# Editing a minibinder against an AbiEi antitoxin domain protein

The target is an AbiEi antitoxin C-terminal domain-containing protein from Eubacteriales, and the sequence used here may be a single domain of it. The binding site lies toward the C-terminal end of this sequence, on a surface of helices and their adjoining loops.

Target sequence: MLYEYLKGNYEPGEPIFSGDISISGLSEENLRYHLKRLTDDGILCRFEAGIYYFPRTDIFGEKMALTADTVVLHKYVRRRGKRVGYYSGYTLANRMGLSAQVPLTEEITSNYAPAQVRELTIKNRKYILRRPVVEVTDENVAVLQFLDCLKDLEKCAEEEPKVCGRILSGYAREHALTKSAVDRFLAMYPLKIYKAIYETGVGYVSAQGQGNI

Starting binder, 66 residues: MKELHKLFRQFVELAQSENPDKEEAQKLKDKIIKALSDPDYKDLFKDKPPKTFSELFDFLEEIEKQ

Backbone model:
Amino acid sequence: MLYEYLKGNYEPGEPIFSGDISISGLSEENLRYHLKRLTDDGILCRFEAGIYYFPRTDIFGEKMALTADTVVLHKYVRRRGKRVGYYSGYTLANRMGLSAQVPLTEEITSNYAPAQVRELTIKNRKYILRRPVVEVTDENVAVLQFLDCLKDLEKCAEEEPKVCGRILSGYAREHALTKSAVDRFLAMYPLKIYKAIYETGVGYVSAQGQGNI
Amino acid sequence: MKELHKLFRQFVELAQSENPDKEEAQKLKDKIIKALSDPDYKDLFKDKPPKTFSELFDFLEEIEKQ
Repeated sequence: MLYEYLKGNYEPGEPIFSGDISISGLSEENLRYHLKRLTDDGILCRFEAGIYYFPRTDIFGEKMALTADTVVLHKYVRRRGKRVGYYSGYTLANRMGLSAQVPLTEEITSNYAPAQVRELTIKNRKYILRRPVVEVTDENVAVLQFLDCLKDLEKCAEEEPKVCGRILSGYAREHALTKSAVDRFLAMYPLKIYKAIYETGVGYVSAQGQGNI
Repeated sequence: MKELHKLFRQFVELAQSENPDKEEAQKLKDKIIKALSDPDYKDLFKDKPPKTFSELFDFLEEIEKQ
């Protein structure tokens, strides 16, 4: 029952969060028992309490341990294939090319954040979780990241405003962001975002309109 | 809610147009300053309202703290 369910729903190396398991006729007590048994039998590996995975092997047949970054990705960013969050703050600024500094603490905005801001440590890796301004989906994540970069620009960016504007205009073009798509969420952000838009000259507002490039 | 979001959005849109109308830009600045003269924001001005858009943007962080 549990083994066949897990085998059919999870790939090797994919985190299994025990709180996500809902099987008709299986109590929480019995679930814990069966997860422990599968782990004791070597069928599952335990990352930490409540987090399991089927072992994955490299090309040499050796088991590959699950990393904190992979757990965080699957818990807070893309859960069971569904977009539930995104990397934000300094992490996003670095990945967008707005800053050359690689942050030691990863920043994530997630539907699953337990509070407006929460620090988290997993296997000695540090993370900051933030609640989004609106539920994160596949349809809005690109525009939310775009707006987050602008909101955090003064704090996180190292490039000159006009350089940041070119980078962000390129991002908007790549993701086909329209004025109407951005305007839908813009009022949910602090007024200082308009300073960033003005100083960067970011092209979505002036150049893109409804067109894709 | 804010009338301020609408006004700032209109201003940024105008400023990014090919041939920004200076008279329209001035009208938008005046509307923003008028909206900021609301008693809820009055203490942010330190006895006088911002005269330029640069000064106005400097007050945006303070407005968000209200």

All structures and outcomes described here are computed predictions, and none has been measured in an experiment.

In the starting model, helices 1 and 3 of the binder lie against the target's L191, Y194, K195, I197 and Y198, which belong to one helical stretch. Target P190 sits just before that stretch, a loop containing V202 follows it, and K179 offers a positive charge nearby. Each mutant is made from the best design so far and compared with it, and an edit is carried forward only if it improves on that design.

1. What happens with L60Y, which puts a tyrosine in the binder's helix 3? Prediction: The mutant is a poorer predicted binder. Binder L60 rests against target L191, a nonpolar contact between leucines. With tyrosine there, the binder cannot be placed on the target with confidence, so no new contacts can be described. The longer, rigid side chain may not fit the space that leucine occupies. L60 stays.

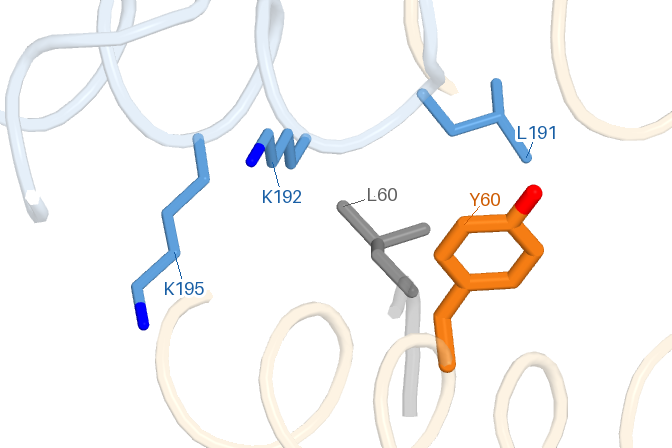
L60Y is shown with target L191, K192 and K195, with the old side chain in gray, the new one in orange and the target's residues in blue. These views use one predicted model apiece and draw its polar contacts as dashes; the text counts only contacts that most of the models share.

2. How does F8I, in the binder's helix 1, affect the design? Prediction: The edit is expected to reduce affinity greatly. The ring of binder F8 lies against target Y194, whereas the isoleucine mutant has no reliable position on the target. Isoleucine is also hydrophobic, but it is shorter and branches next to the backbone. This suggests that the reach or flat face of the ring matters, beyond its being nonpolar.

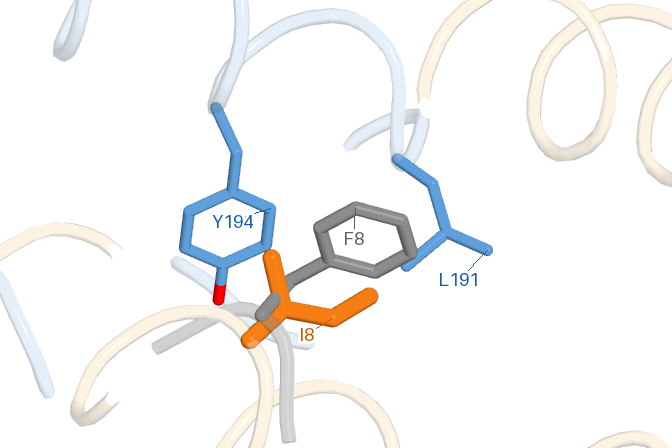
F8I is shown beside target L191 and Y194.

3. What does F57D do in helix 3 of the binder? Prediction: It is disfavored by the calculation. Binder F57 touches target Y194, K195 and Y198, where the tyrosine rings and the lysine's carbon chain can offer a largely nonpolar surface. The aspartate mutant gives no dependable model of the complex. A small, charged side chain probably covers that surface poorly and is costly to take out of water.

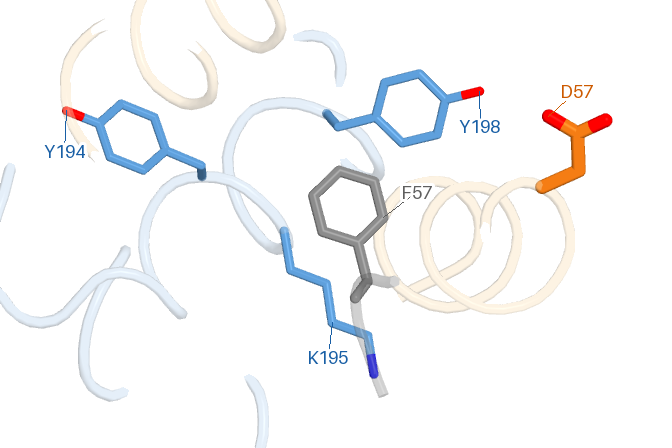
The F57D mutant is laid onto the earlier design's pose, with target Y194, K195 and Y198.

4. How does the longer acidic side chain of F57E fare at the same position? Prediction: The predicted effect is strongly negative. Again the binder's placement becomes uncertain once F57 is gone from its seat on target Y194, K195 and Y198. Glutamate could in principle pair with K195, but there is no evidence that it does. A nearby lysine seems a poor reason to exchange nonpolar packing for a charge.

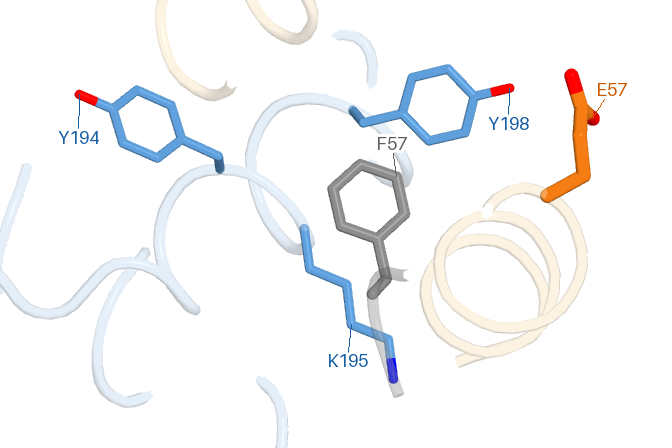
The F57E mutant is superimposed on the earlier design's pose beside target Y194, K195 and Y198.

5. What follows from E13D, which shortens an acidic side chain in helix 1? Prediction: The edit is predicted to be harmless, with no clear gain. Binder E13 both lies against target K179 and forms a salt bridge with it. D13 keeps the salt bridge without the packing, and binder R9 picks up a contact with target L186. Either acid appears able to reach the lysine. The starting design remains the best design so far.

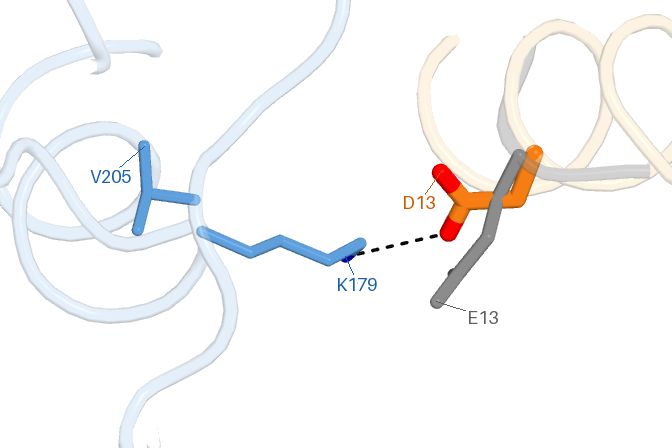
E13D is shown with target K179 and V205.

6. What is the effect of Q16K, farther along helix 1? Prediction: This edit is expected to reduce affinity. Binder Q16 hydrogen bonds to the backbone of target I197, V202 and S206, and also leans on S206. With lysine, no trustworthy bound arrangement emerges. A neutral amide can both donate and accept hydrogen bonds, while lysine only donates and adds length and charge, any of which might suit this stretch of backbone less well.

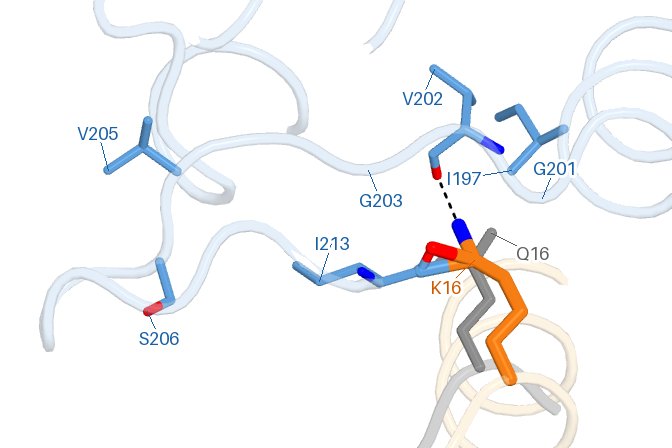
Q16K is shown among target residues including I197, G201, V202 and S206.

7. How does the design respond to E64D, a shorter acid near the end of helix 3? Prediction: The mutant is a better predicted binder. Binder E64 sits against target P190 and L191 and hydrogen bonds to the backbone of L191. D64 keeps these contacts and adds a hydrogen bond to the backbone of target K192, while binder F8 gains a contact with L191. Backbone NH groups at the start of a helix lack partners within that helix, and the shorter side chain plausibly places its carboxylate well to cap them. E64D is carried forward into the best design so far.

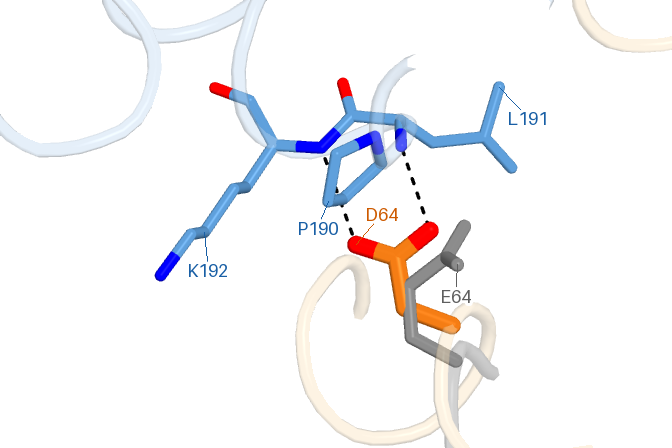
E64D is shown next to target P190, L191 and K192.

8. What comes of F57V, which places a small hydrophobic residue in helix 3? Prediction: It is predicted to be harmful. In the best design so far, binder F57 contacts target K195 and Y198, but V57 reaches only K195. Binder F11 also loses its contact with Y198, although binder F53 now touches that ring. Valine is probably too short to span the patch, and the new F53 contact does not seem to compensate.

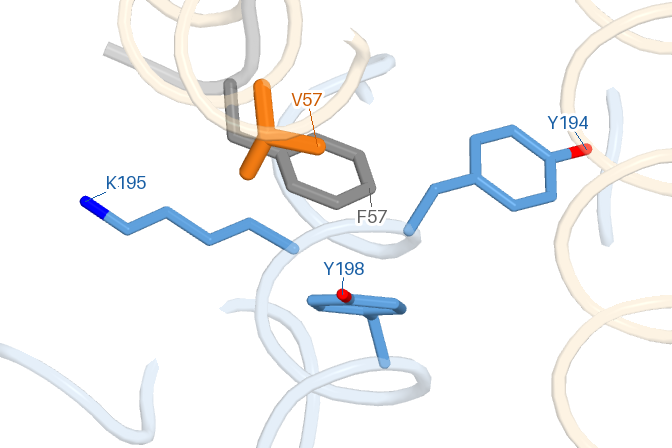
F57V is shown with target Y194, K195 and Y198.

9. What happens when H5W enlarges a ring early in helix 1? Prediction: The calculation strongly disfavors the mutant. Binder H5 nestles among target A187, L191 and Y194, and hydrogen bonds with Y194 and with the backbone of A187 and Y189. The tryptophan mutant cannot be docked with any certainty. Its larger ring system probably cannot reproduce histidine's hydrogen bond geometry in the same space.

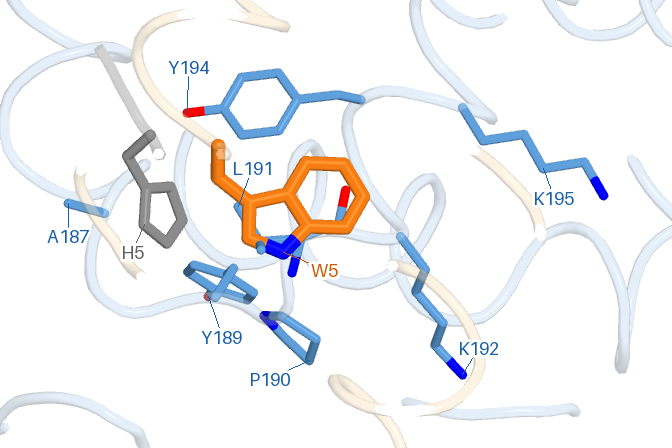
The H5W mutant is laid onto the earlier design's pose, with target residues including A187, Y189, L191 and Y194.

10. How does D64L, an exchange of acid for hydrocarbon in helix 3, turn out? Prediction: A large loss of affinity is expected. Binder D64 touches target P190 and L191 and bonds to the backbone of L191 and K192, whereas the modelled complex with L64 is unreliable. Leucine might seem a natural neighbor for proline and leucine, but its side chain cannot accept hydrogen bonds. The result supports the idea that this position serves mainly to cap the target helix, and D64 stays.

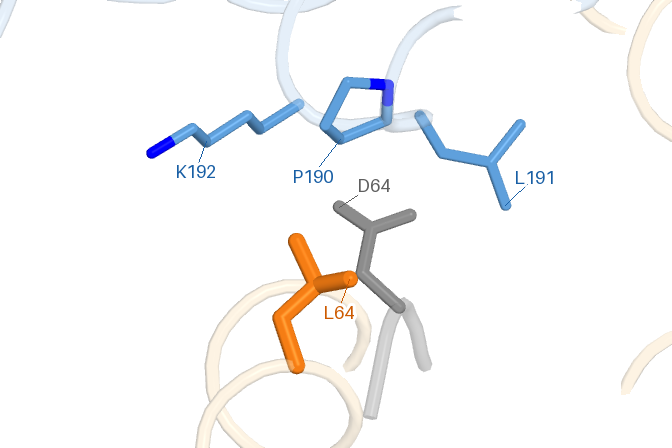
The D64L mutant is overlaid on the earlier design's pose near target P190, L191 and K192.

11. What does H5F, with a ring closer to histidine's size, do in helix 1? Prediction: The mutant is a much poorer predicted binder. Its position on the target is unresolved. Phenylalanine could offer a flat face to target L191 and Y194, but it lacks the ring nitrogens that let binder H5 bond to the backbone of A187 and Y189. Aromatic character alone appears insufficient here.

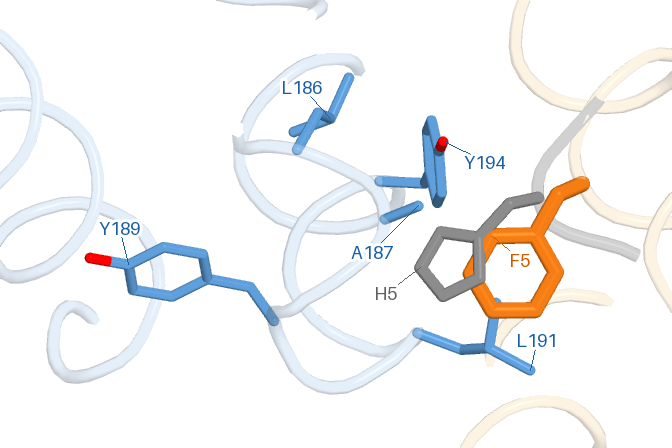
H5F is shown with target L186, A187, Y189, L191 and Y194.

12. What is the result of L44I, in a loop of the binder? Prediction: The predicted effect is neutral. Neither leucine nor isoleucine makes a lasting contact with the target from this position. The two have the same size and similar hydrophobicity, so the loop presumably accommodates either. The edit is not carried forward.

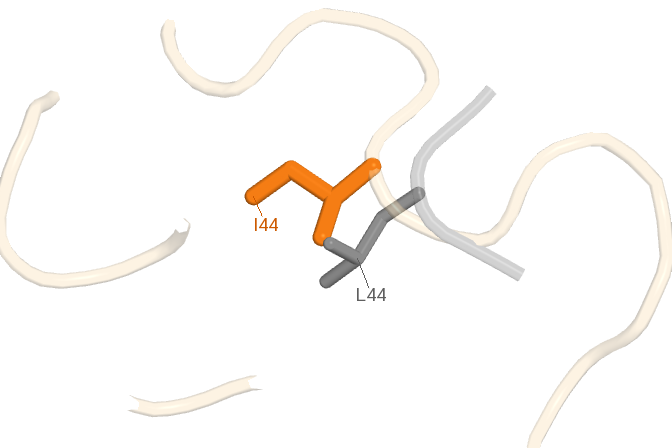
L44I is shown with no target residue close enough to be drawn.

13. How does an aliphatic side chain fare in helix 1 with H5L? Prediction: The edit is predicted to be very harmful. No convincing bound structure replaces the one in which binder H5 meets target A187, Y189, L191 and Y194. Leucine suits helices and is close to histidine in size, so excess bulk is an unlikely explanation. Taken with tryptophan and phenylalanine, it points to a need for histidine's particular arrangement of polar atoms.

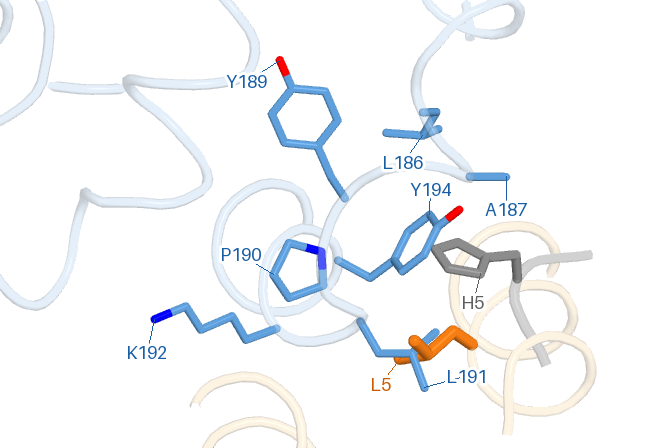
The H5L mutant is placed on the earlier design's pose, among target residues including A187, Y189, L191 and Y194.

14. What changes when F57Y adds a hydroxyl group in helix 3? Prediction: The predicted effect is negative. Binder Y57 contacts target K195 and Y198 just as F57 does, so the local contacts do not explain the result. Elsewhere, binder H5 loses its hydrogen bond to the backbone of target A187, and the bond between its own backbone and target Y194 also disappears. The hydroxyl may shift the binder enough to disturb helix 1. F57 stays.

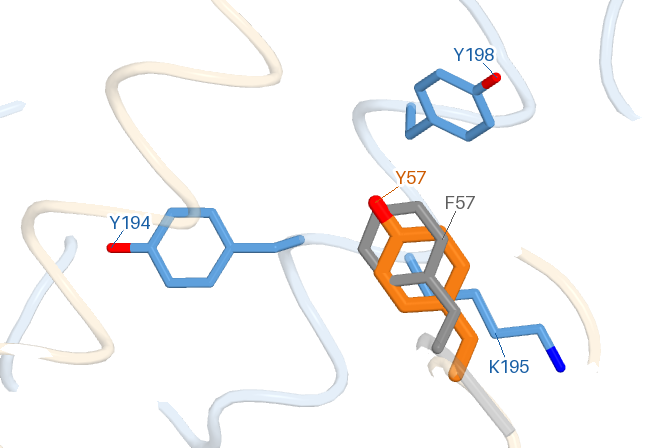
F57Y is shown beside target Y194, K195 and Y198.

15. What does F8Q, a polar amide in helix 1, do to the design? Prediction: It is heavily disfavored by the calculation. In the best design so far, binder F8 lies against both target L191 and Y194. With glutamine, the binding arrangement is too uncertain to interpret. Since both a polar and an aliphatic replacement fare badly, the missing ring is the likeliest common cause.

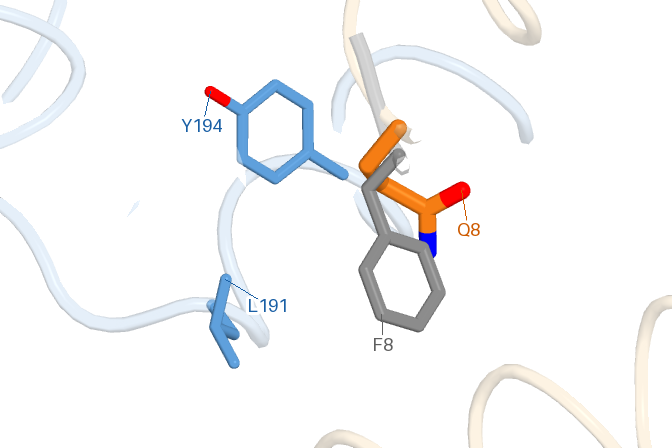
F8Q is shown with target L191 and Y194.

16. How does Q16N, which shortens an amide in helix 1, compare? Prediction: Affinity is expected to stay about the same. In the best design so far, binder Q16 hydrogen bonds to the backbone of target V202. N16 bonds to the backbone of I197 instead and touches G201. This region seems to offer a backbone partner to a neutral amide of either length, in contrast to the lysine tried earlier. Q16 is retained.

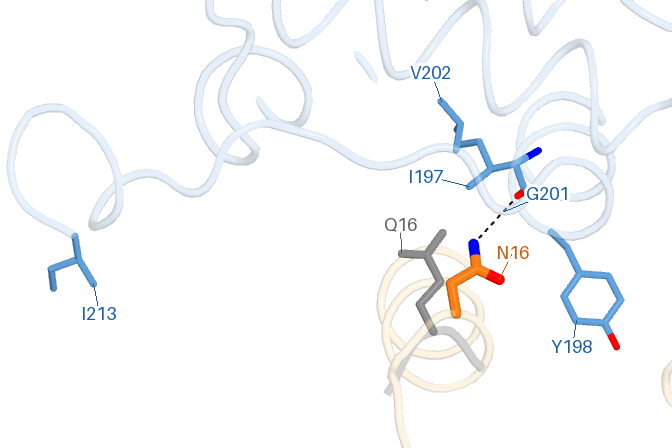
Q16N is shown among target residues including I197, G201 and V202.

17. What is the outcome of F57L in helix 3? Prediction: The edit is predicted to be harmless, though no improvement. Like phenylalanine, binder L57 reaches both target K195 and Y198. Binder D58 gains a salt bridge with K195, while binder F11 loses contact with Y198, and these changes may offset each other. Leucine extends farther than valine, which suggests that this position needs nonpolar reach and can do without a ring. The best design so far keeps F57.

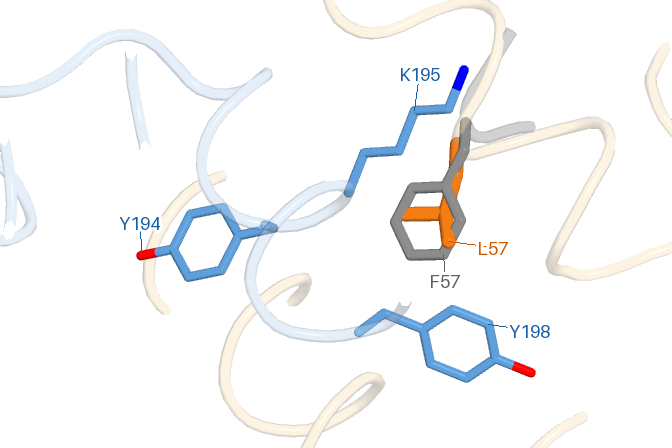
F57L is shown next to target Y194, K195 and Y198.

18. What happens when F8Y adds a hydroxyl group in helix 1? Prediction: The edit is expected to enhance affinity. Binder F8 contacts target L191 and Y194, while Y8 keeps only the contact with Y194 and shows no new hydrogen bond to the target. The contacts therefore do not account for the gain. Tyrosine does preserve the ring that isoleucine and glutamine lack, and its hydroxyl may be comfortable facing water, though that is conjecture. F8Y is carried forward.

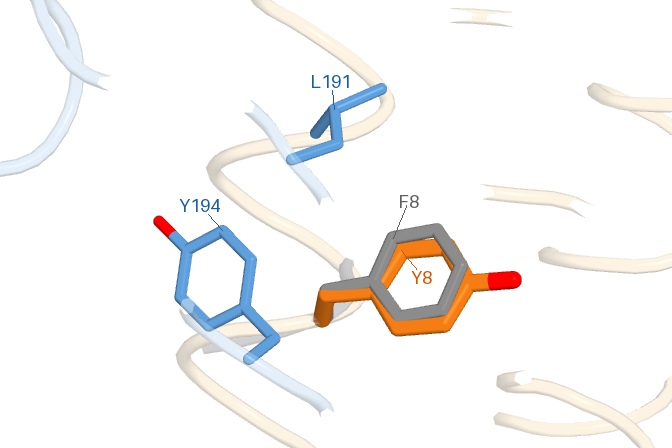
F8Y is shown beside target L191 and Y194.

The best design overall is F8Y/E64D. It is a far better predicted binder than the starting design, and its interface is modelled with confidence.

Final binder sequence: MKELHKLYRQFVELAQSENPDKEEAQKLKDKIIKALSDPDYKDLFKDKPPKTFSELFDFLEEIDKQ

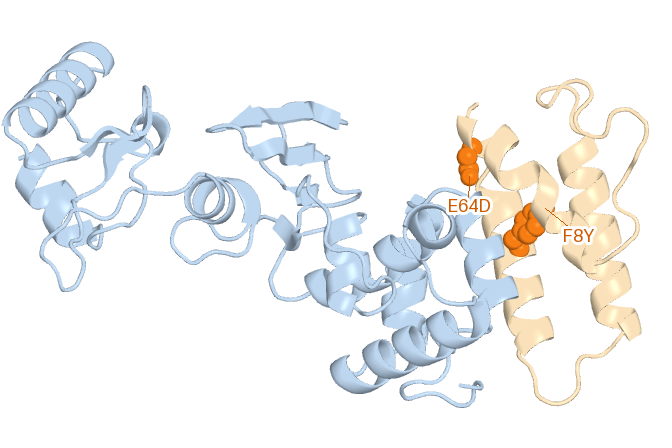
The whole final complex is shown with the target in pale blue, the binder in pale orange and the side chains changed by F8Y/E64D as orange spheres.

The predictions favor a binder that covers the target's nonpolar surface at L191, Y194 and Y198 while supplying hydrogen bonds to the backbone around it. For those bonds, they favor histidine at binder position 5, where tryptophan, phenylalanine and leucine are all very costly. At position 64, aspartate is preferred to glutamate and strongly preferred to leucine, probably because it caps the target helix at L191 and K192. Position 16 accepts glutamine or asparagine, but lysine is disfavored.

For packing, the predictions favor an aromatic ring at binder position 8 against target Y194, with tyrosine ahead of phenylalanine and both far ahead of isoleucine or glutamine. Position 57 calls for a fully nonpolar side chain long enough to reach target K195 and Y198, either phenylalanine or leucine. Acids, valine and tyrosine are best avoided there, so the same added hydroxyl is predicted to help at position 8 and harm at 57. At position 60, leucine is preferred to tyrosine against target L191.

There is more freedom at binder position 13, where either acid pairs with target K179, and at loop position 44, which tolerates isoleucine. Binder L4, R9, F11, V12 and A15 also line the interface, but their preferences are untested, as is the effect of having binder E13 and E61 near the like charges of target D183 and E154, respectively. Above all, the predictions favor keeping the compact polar side chains that meet the target's backbone, even where nonpolar neighbors seem to invite a hydrophobic replacement.